User: What is the starting design, and how does it sit on its target?

Advisor: It is a 64-residue minibinder against a DUF6932 family protein from Planococcaceae.

Target sequence: MTTGSQLQFDHRGNLTPGIIRNISLQNFKIFFVEAFPDSETRERNYEGFSRFIAEIKRVNIFEAVTKFWIDGSFVTNKEDPKDVDLVFYLDATHPATRAVLQNKRIFREFGIPLHCDPYFTVDPKTIPFEGNDVEEDRAHFDLYEKYWRGQFCFDRNEDPKGIIEMTIDQF

Starting binder: MISLEEWEERFRKVKNAHFKVSEELLKKGPTPELIDKFTTTMAFLFFIKRDVRQFYKALEEAKK

Structure prediction before any mutation:
Amino acid sequence: MTTGSQLQFDHRGNLTPGIIRNISLQNFKIFFVEAFPDSETRERNYEGFSRFIAEIKRVNIFEAVTKFWIDGSFVTNKEDPKDVDLVFYLDATHPATRAVLQNKRIFREFGIPLHCDPYFTVDPKTIPFEGNDVEEDRAHFDLYEKYWRGQFCFDRNEDPKGIIEMTIDQF
Amino acid sequence: MISLEEWEERFRKVKNAHFKVSEELLKKGPTPELIDKFTTTMAFLFFIKRDVRQFYKALEEAKK
């Protein structure tokens, strides 16, 4: 939890704009699943999300994940969101990262019956830039996070909304 | 073993794909699919450059 703040929805049903960090898995479940006892989808979506994370752990790529973002209607006040939208950030130096990026389709297909829509990218903070192109390469990879922030942190009407960031050590 | 010519061919193909998606981003605006292609192609350009650097570093070490 950020100091002095609570998770809350604005008048559009969105989280407070920005990236909300330091939420526990327990509080995430309370706020987005248990708070919606009449939802027809939220418990199913959370179960699918949990299974997807378990698969990442089982296939030995969980150590490559430095953080991930949760977006879409699941992290709004919508009663029955259809799925869970995700972006996983991978350690550029981990041996699994290239293989995951080469095989993103397999992970996305695995997510379909689990009601997950996962994307995978490189965490720019993990890139050991070297050579004469360091500043240019760093700037390009910095755009990665900014593009995903732009995609996730604004609704259809381009109004700002909040998203959730979690880390691998919460699982 | 991958030759330098093979690495250059791979780099050119990925660079062309990255350039094309960059043009689409400017023309159509961002979508999850375009952002995915943009970030993936840039990551692979970085990986190819790293592979080439590691190859030359190993050659220099072998000369010692």

The binder's second helix lies across the target, running from the target's Tyr119 and Trp148, past Tyr144 and Leu101, to an acidic patch around Asp133. All structures and binding effects here are computed, not measured. Each variant is compared with the reference, the best design so far.

User: Which direction does affinity move with A43V?

Advisor: Downward, in the prediction. Ala43, midway along the second helix, makes a backbone hydrogen bond to the target's Tyr144. Valine yields no reliable pose, so crowding by its branched side chain is only a guess.

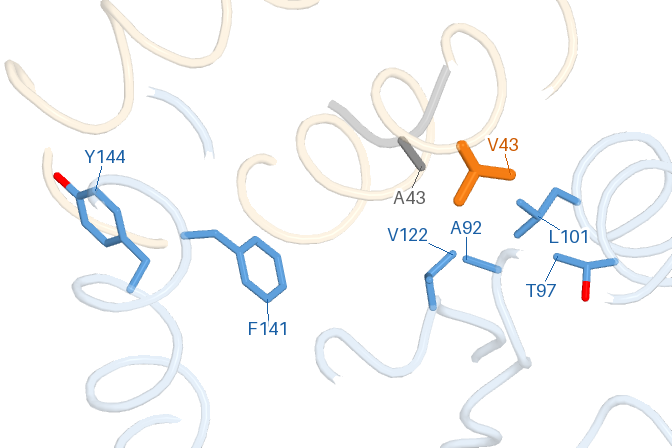
A43V near the target's Leu101, Val122 and Tyr144, with the old side chain gray, the new one orange and target residues blue. Here and below, any dashes link polar atoms that lie close in one sampled model; the discussion ignores those that don't recur across predictions.

User: How would binding shift with F46W?

Advisor: It is predicted to strengthen. Phe46 rests against the target's Ile127 and Phe141. Tryptophan keeps both and also reaches Ala92 and Pro128, probably filling this nonpolar pocket better. This becomes the reference.

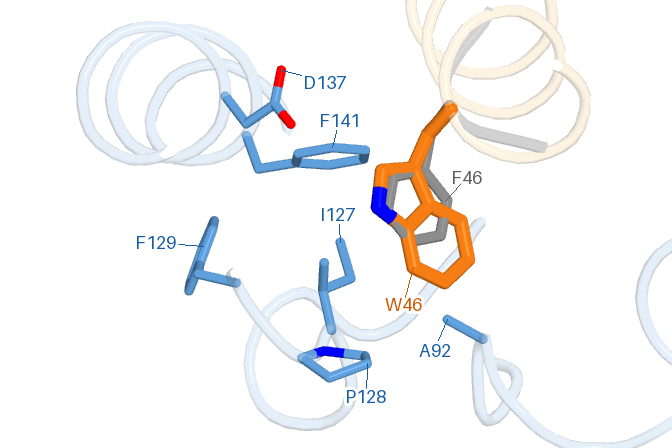
F46W with the target's Ala92, Ile127, Pro128 and Phe141.

User: Is binding enhanced by F44L?

Advisor: No, it is predicted to fall sharply. Phe44 spans the target's Arg98, Leu101 and Gln102, while leucine reaches only Gln102. This helical surface seems to need the broad ring.

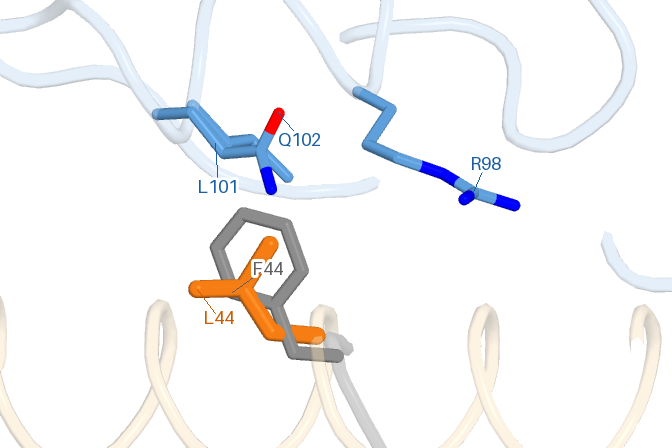
F44L with the target's Arg98, Leu101 and Gln102.

User: Which way does affinity go with K49Y?

Advisor: Steeply downward, as modelled. Lys49 forms salt bridges with the target's Asp133 and Asp137. Uncharged tyrosine cannot replace them and merely grazes Glu130.

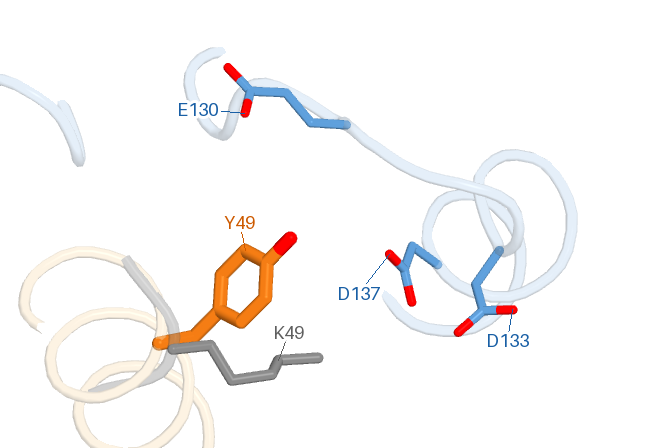
K49Y with the target's Glu130, Asp133 and Asp137.

User: What would P32K/I35V do to binding?

Advisor: It would probably strengthen it. Pro32, at the start of the second helix, touches the target's Tyr119 and Gln151. Lysine keeps these and adds salt bridges to Asp71 and Asp85, packing against Phe152 and a backbone hydrogen bond to Gln151. Val35 meets the target's Tyr147, Trp148 and Gln151, as isoleucine did. The new contacts are lysine's, but the changes come together, so neither can be credited alone. Both enter the reference.

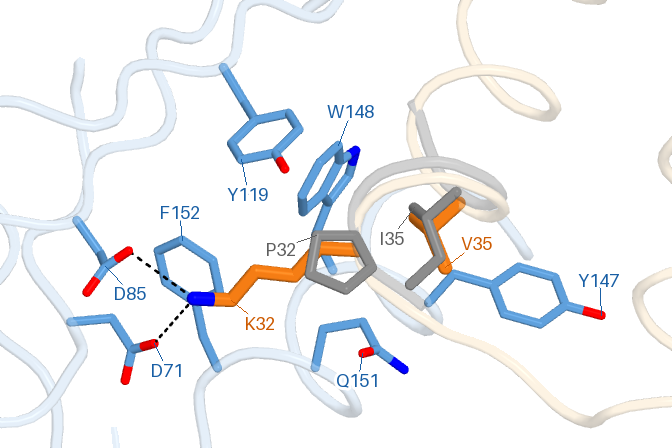
P32K/I35V with the target's Asp71, Asp85, Tyr119, Trp148 and Gln151.

User: Does A43Y improve binding?

Advisor: No, predicted binding is diminished. In this reference Ala43 only brushes the target. Tyrosine presses against the target's Ala92, Thr97, Leu101 and Val122, but the binder's Phe47 loses Leu101 and its Arg50 loses a hydrogen bond to the Ala92 backbone. The ring may be displacing its neighbors.

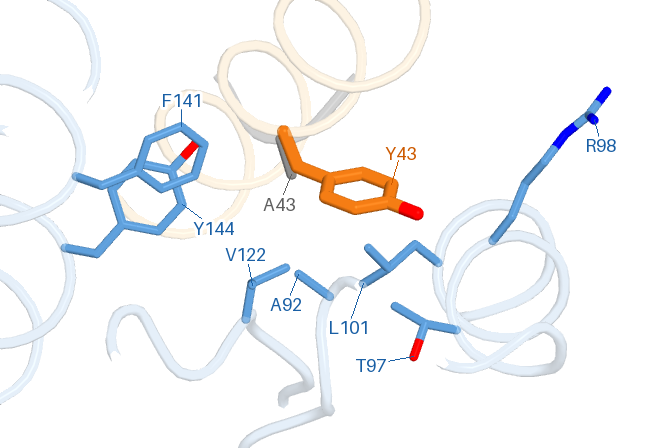
A43Y with the target's Ala92, Thr97, Leu101 and Val122.

User: Where does affinity head with D36N?

Advisor: Down, by the prediction. Asparagine preserves Asp36's packing against the target's Tyr119 and Trp148, but the salt bridge to Lys104 becomes a neutral hydrogen bond. With the shape so similar, the charge probably matters.

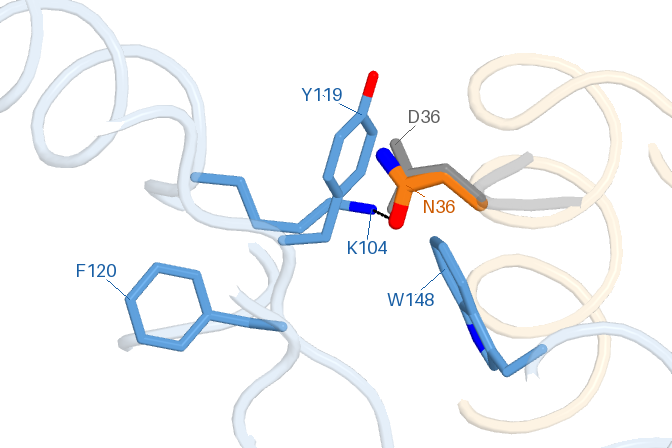
D36N with the target's Lys104, Tyr119 and Trp148.

User: How would binding respond to D51E?

Advisor: It would likely weaken. Both acids form a salt bridge with the target's Arg98. The binder's Thr39 loses a backbone hydrogen bond to Tyr144, but other contacts appear, leaving no clear explanation.

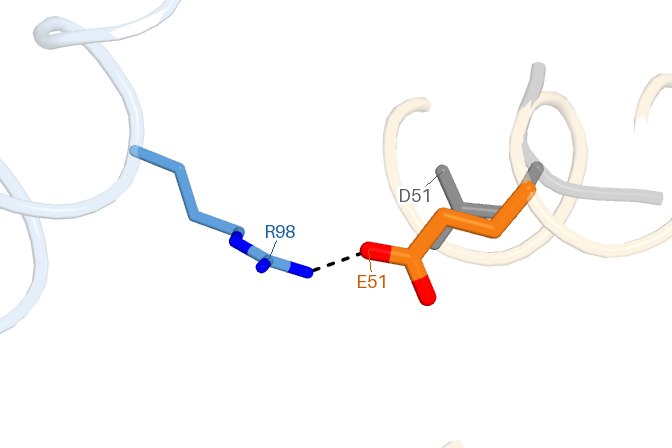
D51E with the target's Arg98.

User: Is F47D an improvement?

Advisor: No, predicted binding is greatly diminished. Phe47 lies against the target's Arg98 and Leu101, and with aspartate no dependable pose emerges. An acid might pair with arginine, but it presumably cannot replace a ring covering leucine.

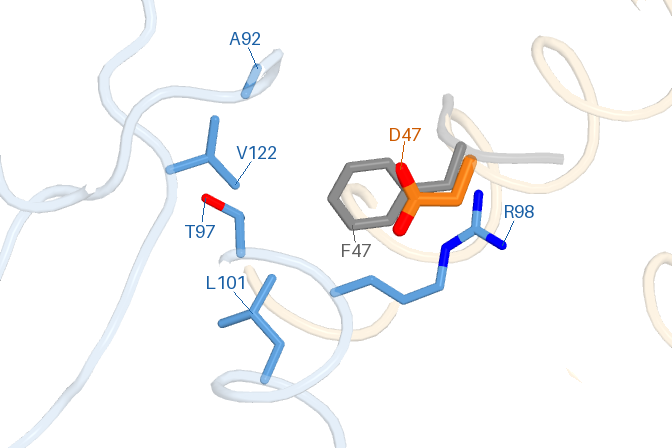
F47D with the target's Ala92, Arg98 and Leu101.

User: Which direction does affinity take with T31L/K49F?

Advisor: Sharply downward, as computed. Position 31, in the binder's loop, skims the target's Gln151 with either residue. Phe49 gives up the salt bridges to Asp133 and Asp137 and finds no lasting contact, although the binder's Arg12 and Lys15 pick up those acids. This resembles K49Y, but T31L may contribute too.

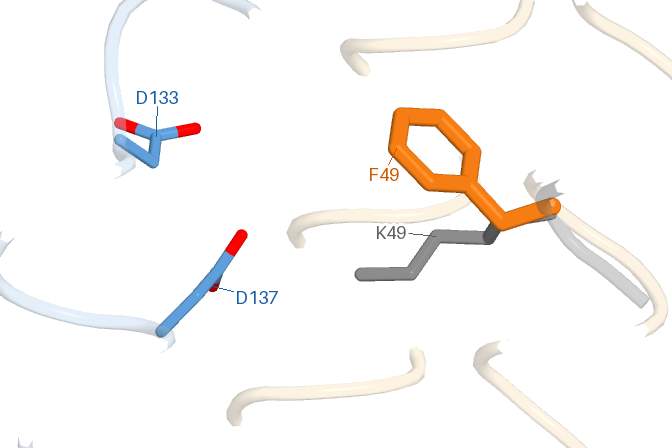
K49F with the target's Asp133 and Asp137.

User: How would binding shift if the binder took on A43L?

Advisor: It would likely weaken. Leucine packs against the target's Val122, Phe141 and Tyr144, which alanine hardly reaches, but the binder's Thr39 and Arg50 lose hydrogen bonds to Tyr144 and Ala92. Valine, tyrosine and leucine all trail alanine, suggesting that a small residue lets the helix sit close.

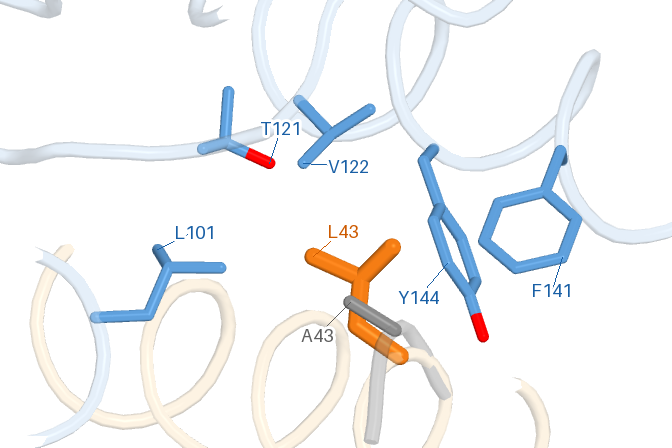
A43L with the target's Val122, Phe141 and Tyr144.

User: Is binding enhanced by M42V?

Advisor: No, it is essentially unaltered in the prediction. Met42 leans on the target's His140 and Tyr144. Valine does too and adds Phe141, with no evident benefit. The reference keeps methionine.

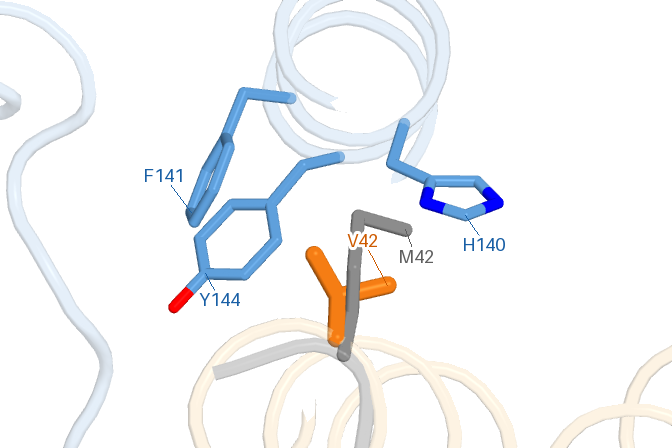
M42V with the target's His140, Phe141 and Tyr144.

User: Which way does K32P/R53G move affinity?

Advisor: Far downward, as modelled. Proline packs against the target's Tyr119 and Trp148 but forfeits lysine's salt bridges to Asp71 and Asp85. Glycine loses Arg53's contact with the target's Glu130 and may loosen the helix. Positive charge leaves both ends of the interface, and the two effects cannot be separated.

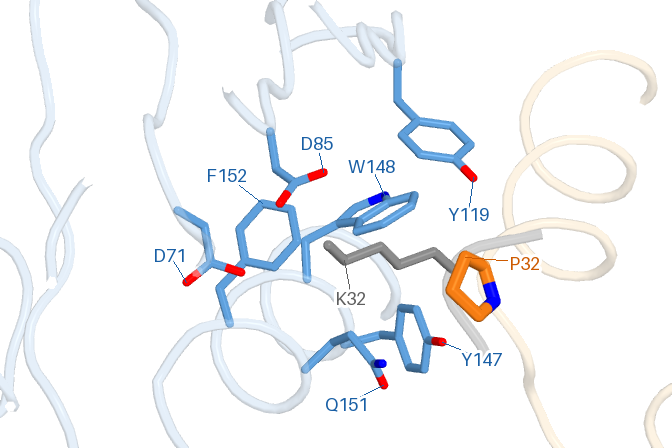
K32P with the target's Asp71, Asp85, Tyr119 and Trp148.

User: What would happen to binding with F47Y?

Advisor: It is expected to weaken. Tyrosine keeps the target's Arg98 and hydrogen-bonds to the Ala92 backbone, but loses Leu101, while the binder's Arg50 loses its own bond to Ala92. The hydroxyl seems to trade away useful nonpolar packing.

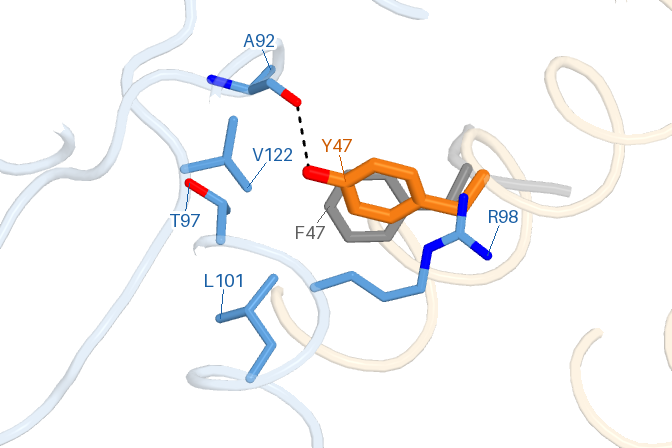
F47Y with the target's Ala92, Arg98 and Leu101.

User: Does M42E enhance binding?

Advisor: Yes, predicted binding is enhanced. Glutamate retains methionine's packing against the target's His140 and Tyr144, touches Phe141, and hydrogen-bonds to the histidine and tyrosine. Valine had similar packing without a gain, so these bonds plausibly help, despite the like charge of the target's nearby Asp137. On the binder's first helix, Glu9 and Arg12 also gain hydrogen bonds to Asn132. This is the new reference.

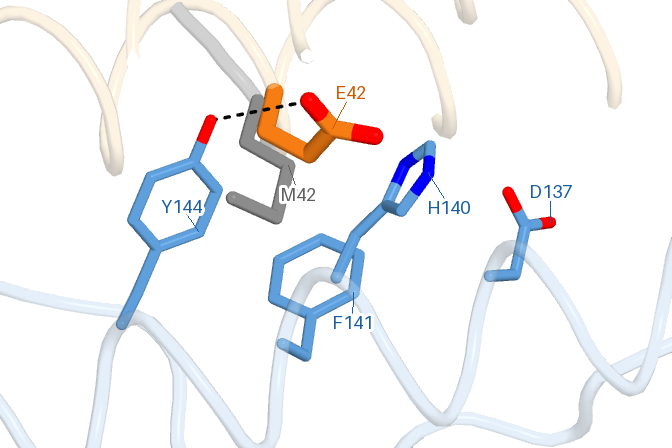
M42E with the target's Asp137, His140, Phe141 and Tyr144.

User: Where does affinity go with R12N/F38Y?

Advisor: Steeply down, in the prediction. Arg12 engages the target's Asn132 and Asp133 and forms a salt bridge with Glu136. Asparagine holds none of these, and the binder's Lys15 loses its salt bridges to Asp133 and Asp137. Tyr38 meets the target's Tyr144 just as phenylalanine did. The first helix appears to lose its grip, though neither change is tested alone.

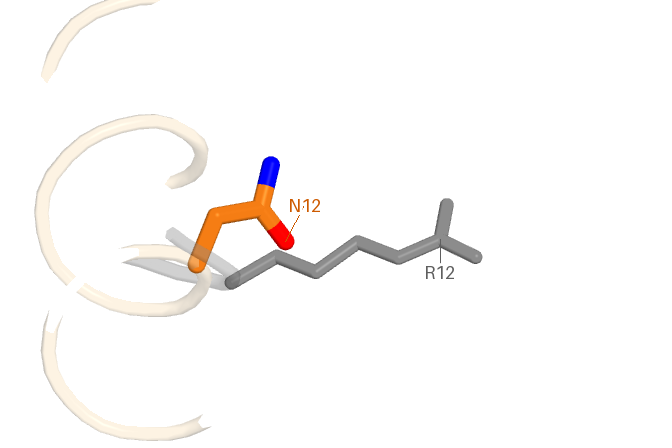
R12N, with the old binder laid onto the new pose and no target residue near enough to draw.

User: How would binding shift with L26F/F44Y?

Advisor: It would likely weaken greatly. Leu26, on the first helix, sits against the target's Tyr144 and Tyr147, whereas phenylalanine makes no stable contact. Tyr44 keeps the target's Leu101 and Gln102 and bonds to the Leu101 backbone, but loses Arg98, as Leu44 did. Either change could be responsible.

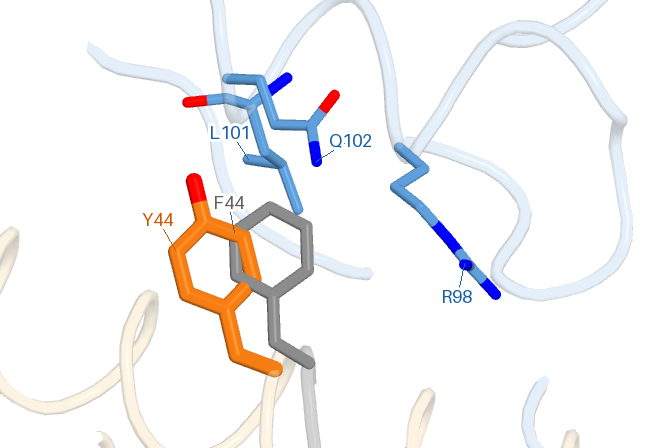
F44Y with the target's Arg98, Leu101 and Gln102.

User: Is binding enhanced by K49R?

Advisor: No, it is predicted to drop sharply. Arginine keeps the salt bridges to the target's Asp133 and Asp137, but lacks the hydrogen bond to the Glu130 backbone that lysine makes in this reference. The binder's Glu9 and Arg12 also lose their bonds to Asn132. Charge alone appears insufficient, and lysine's smaller tip may fit better.

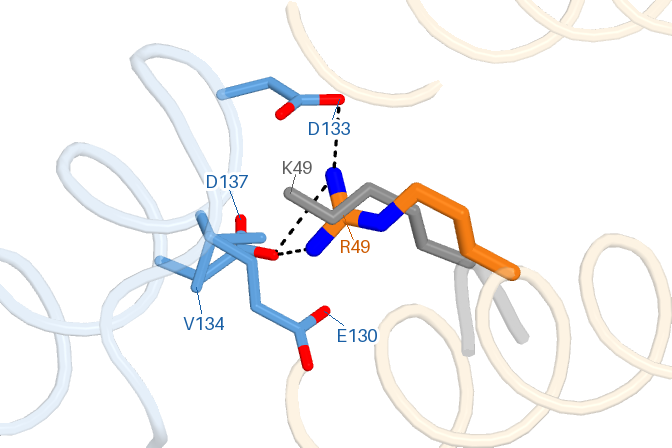
K49R with the target's Glu130, Asp133 and Asp137.

User: Which design comes out best?

Advisor: The one carrying P32K/I35V/M42E/F46W. It has a confidently modelled interface and is predicted to bind far better than the start.

Final binder: MISLEEWEERFRKVKNAHFKVSEELLKKGPTKELVDKFTTTEAFLWFIKRDVRQFYKALEEAKK

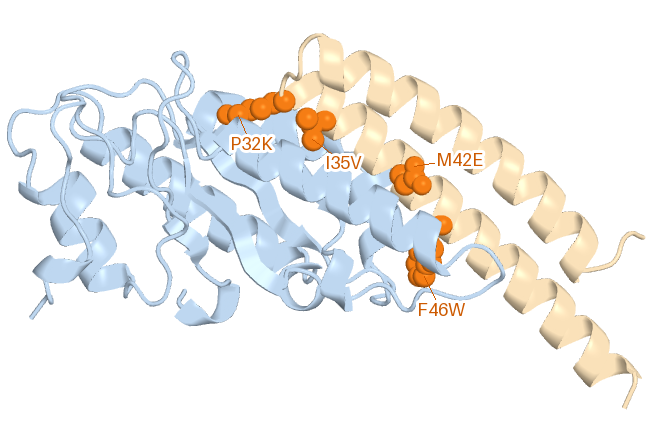
The final complex, with the target pale blue, the binder pale orange and side chains that differ from the start as orange spheres.

User: What does this target want from a binder?

Advisor: The predictions favor an aromatic center on the binder's second helix: tryptophan at 46 against the target's Ile127, Pro128 and Phe141, and phenylalanines at 44 and 47 over Arg98 and Leu101. Position 43 does best as alanine, and 42 as glutamate, bonding to the target's His140 and Tyr144.

Around that center they favor matched charges: Lys49 for the target's Asp133 and Asp137, Asp36 for Lys104 and Asp51 for Arg98. Support for Lys32 near the target's Asp71, and for Val35, Arg12, Leu26 and Arg53, comes only from paired changes and is less certain.

They disfavor bulk at 43, smaller or more polar replacements for the phenylalanines at 44 and 47, and aromatics at 49. Even conservative changes such as D36N, D51E and K49R are predicted to weaken binding.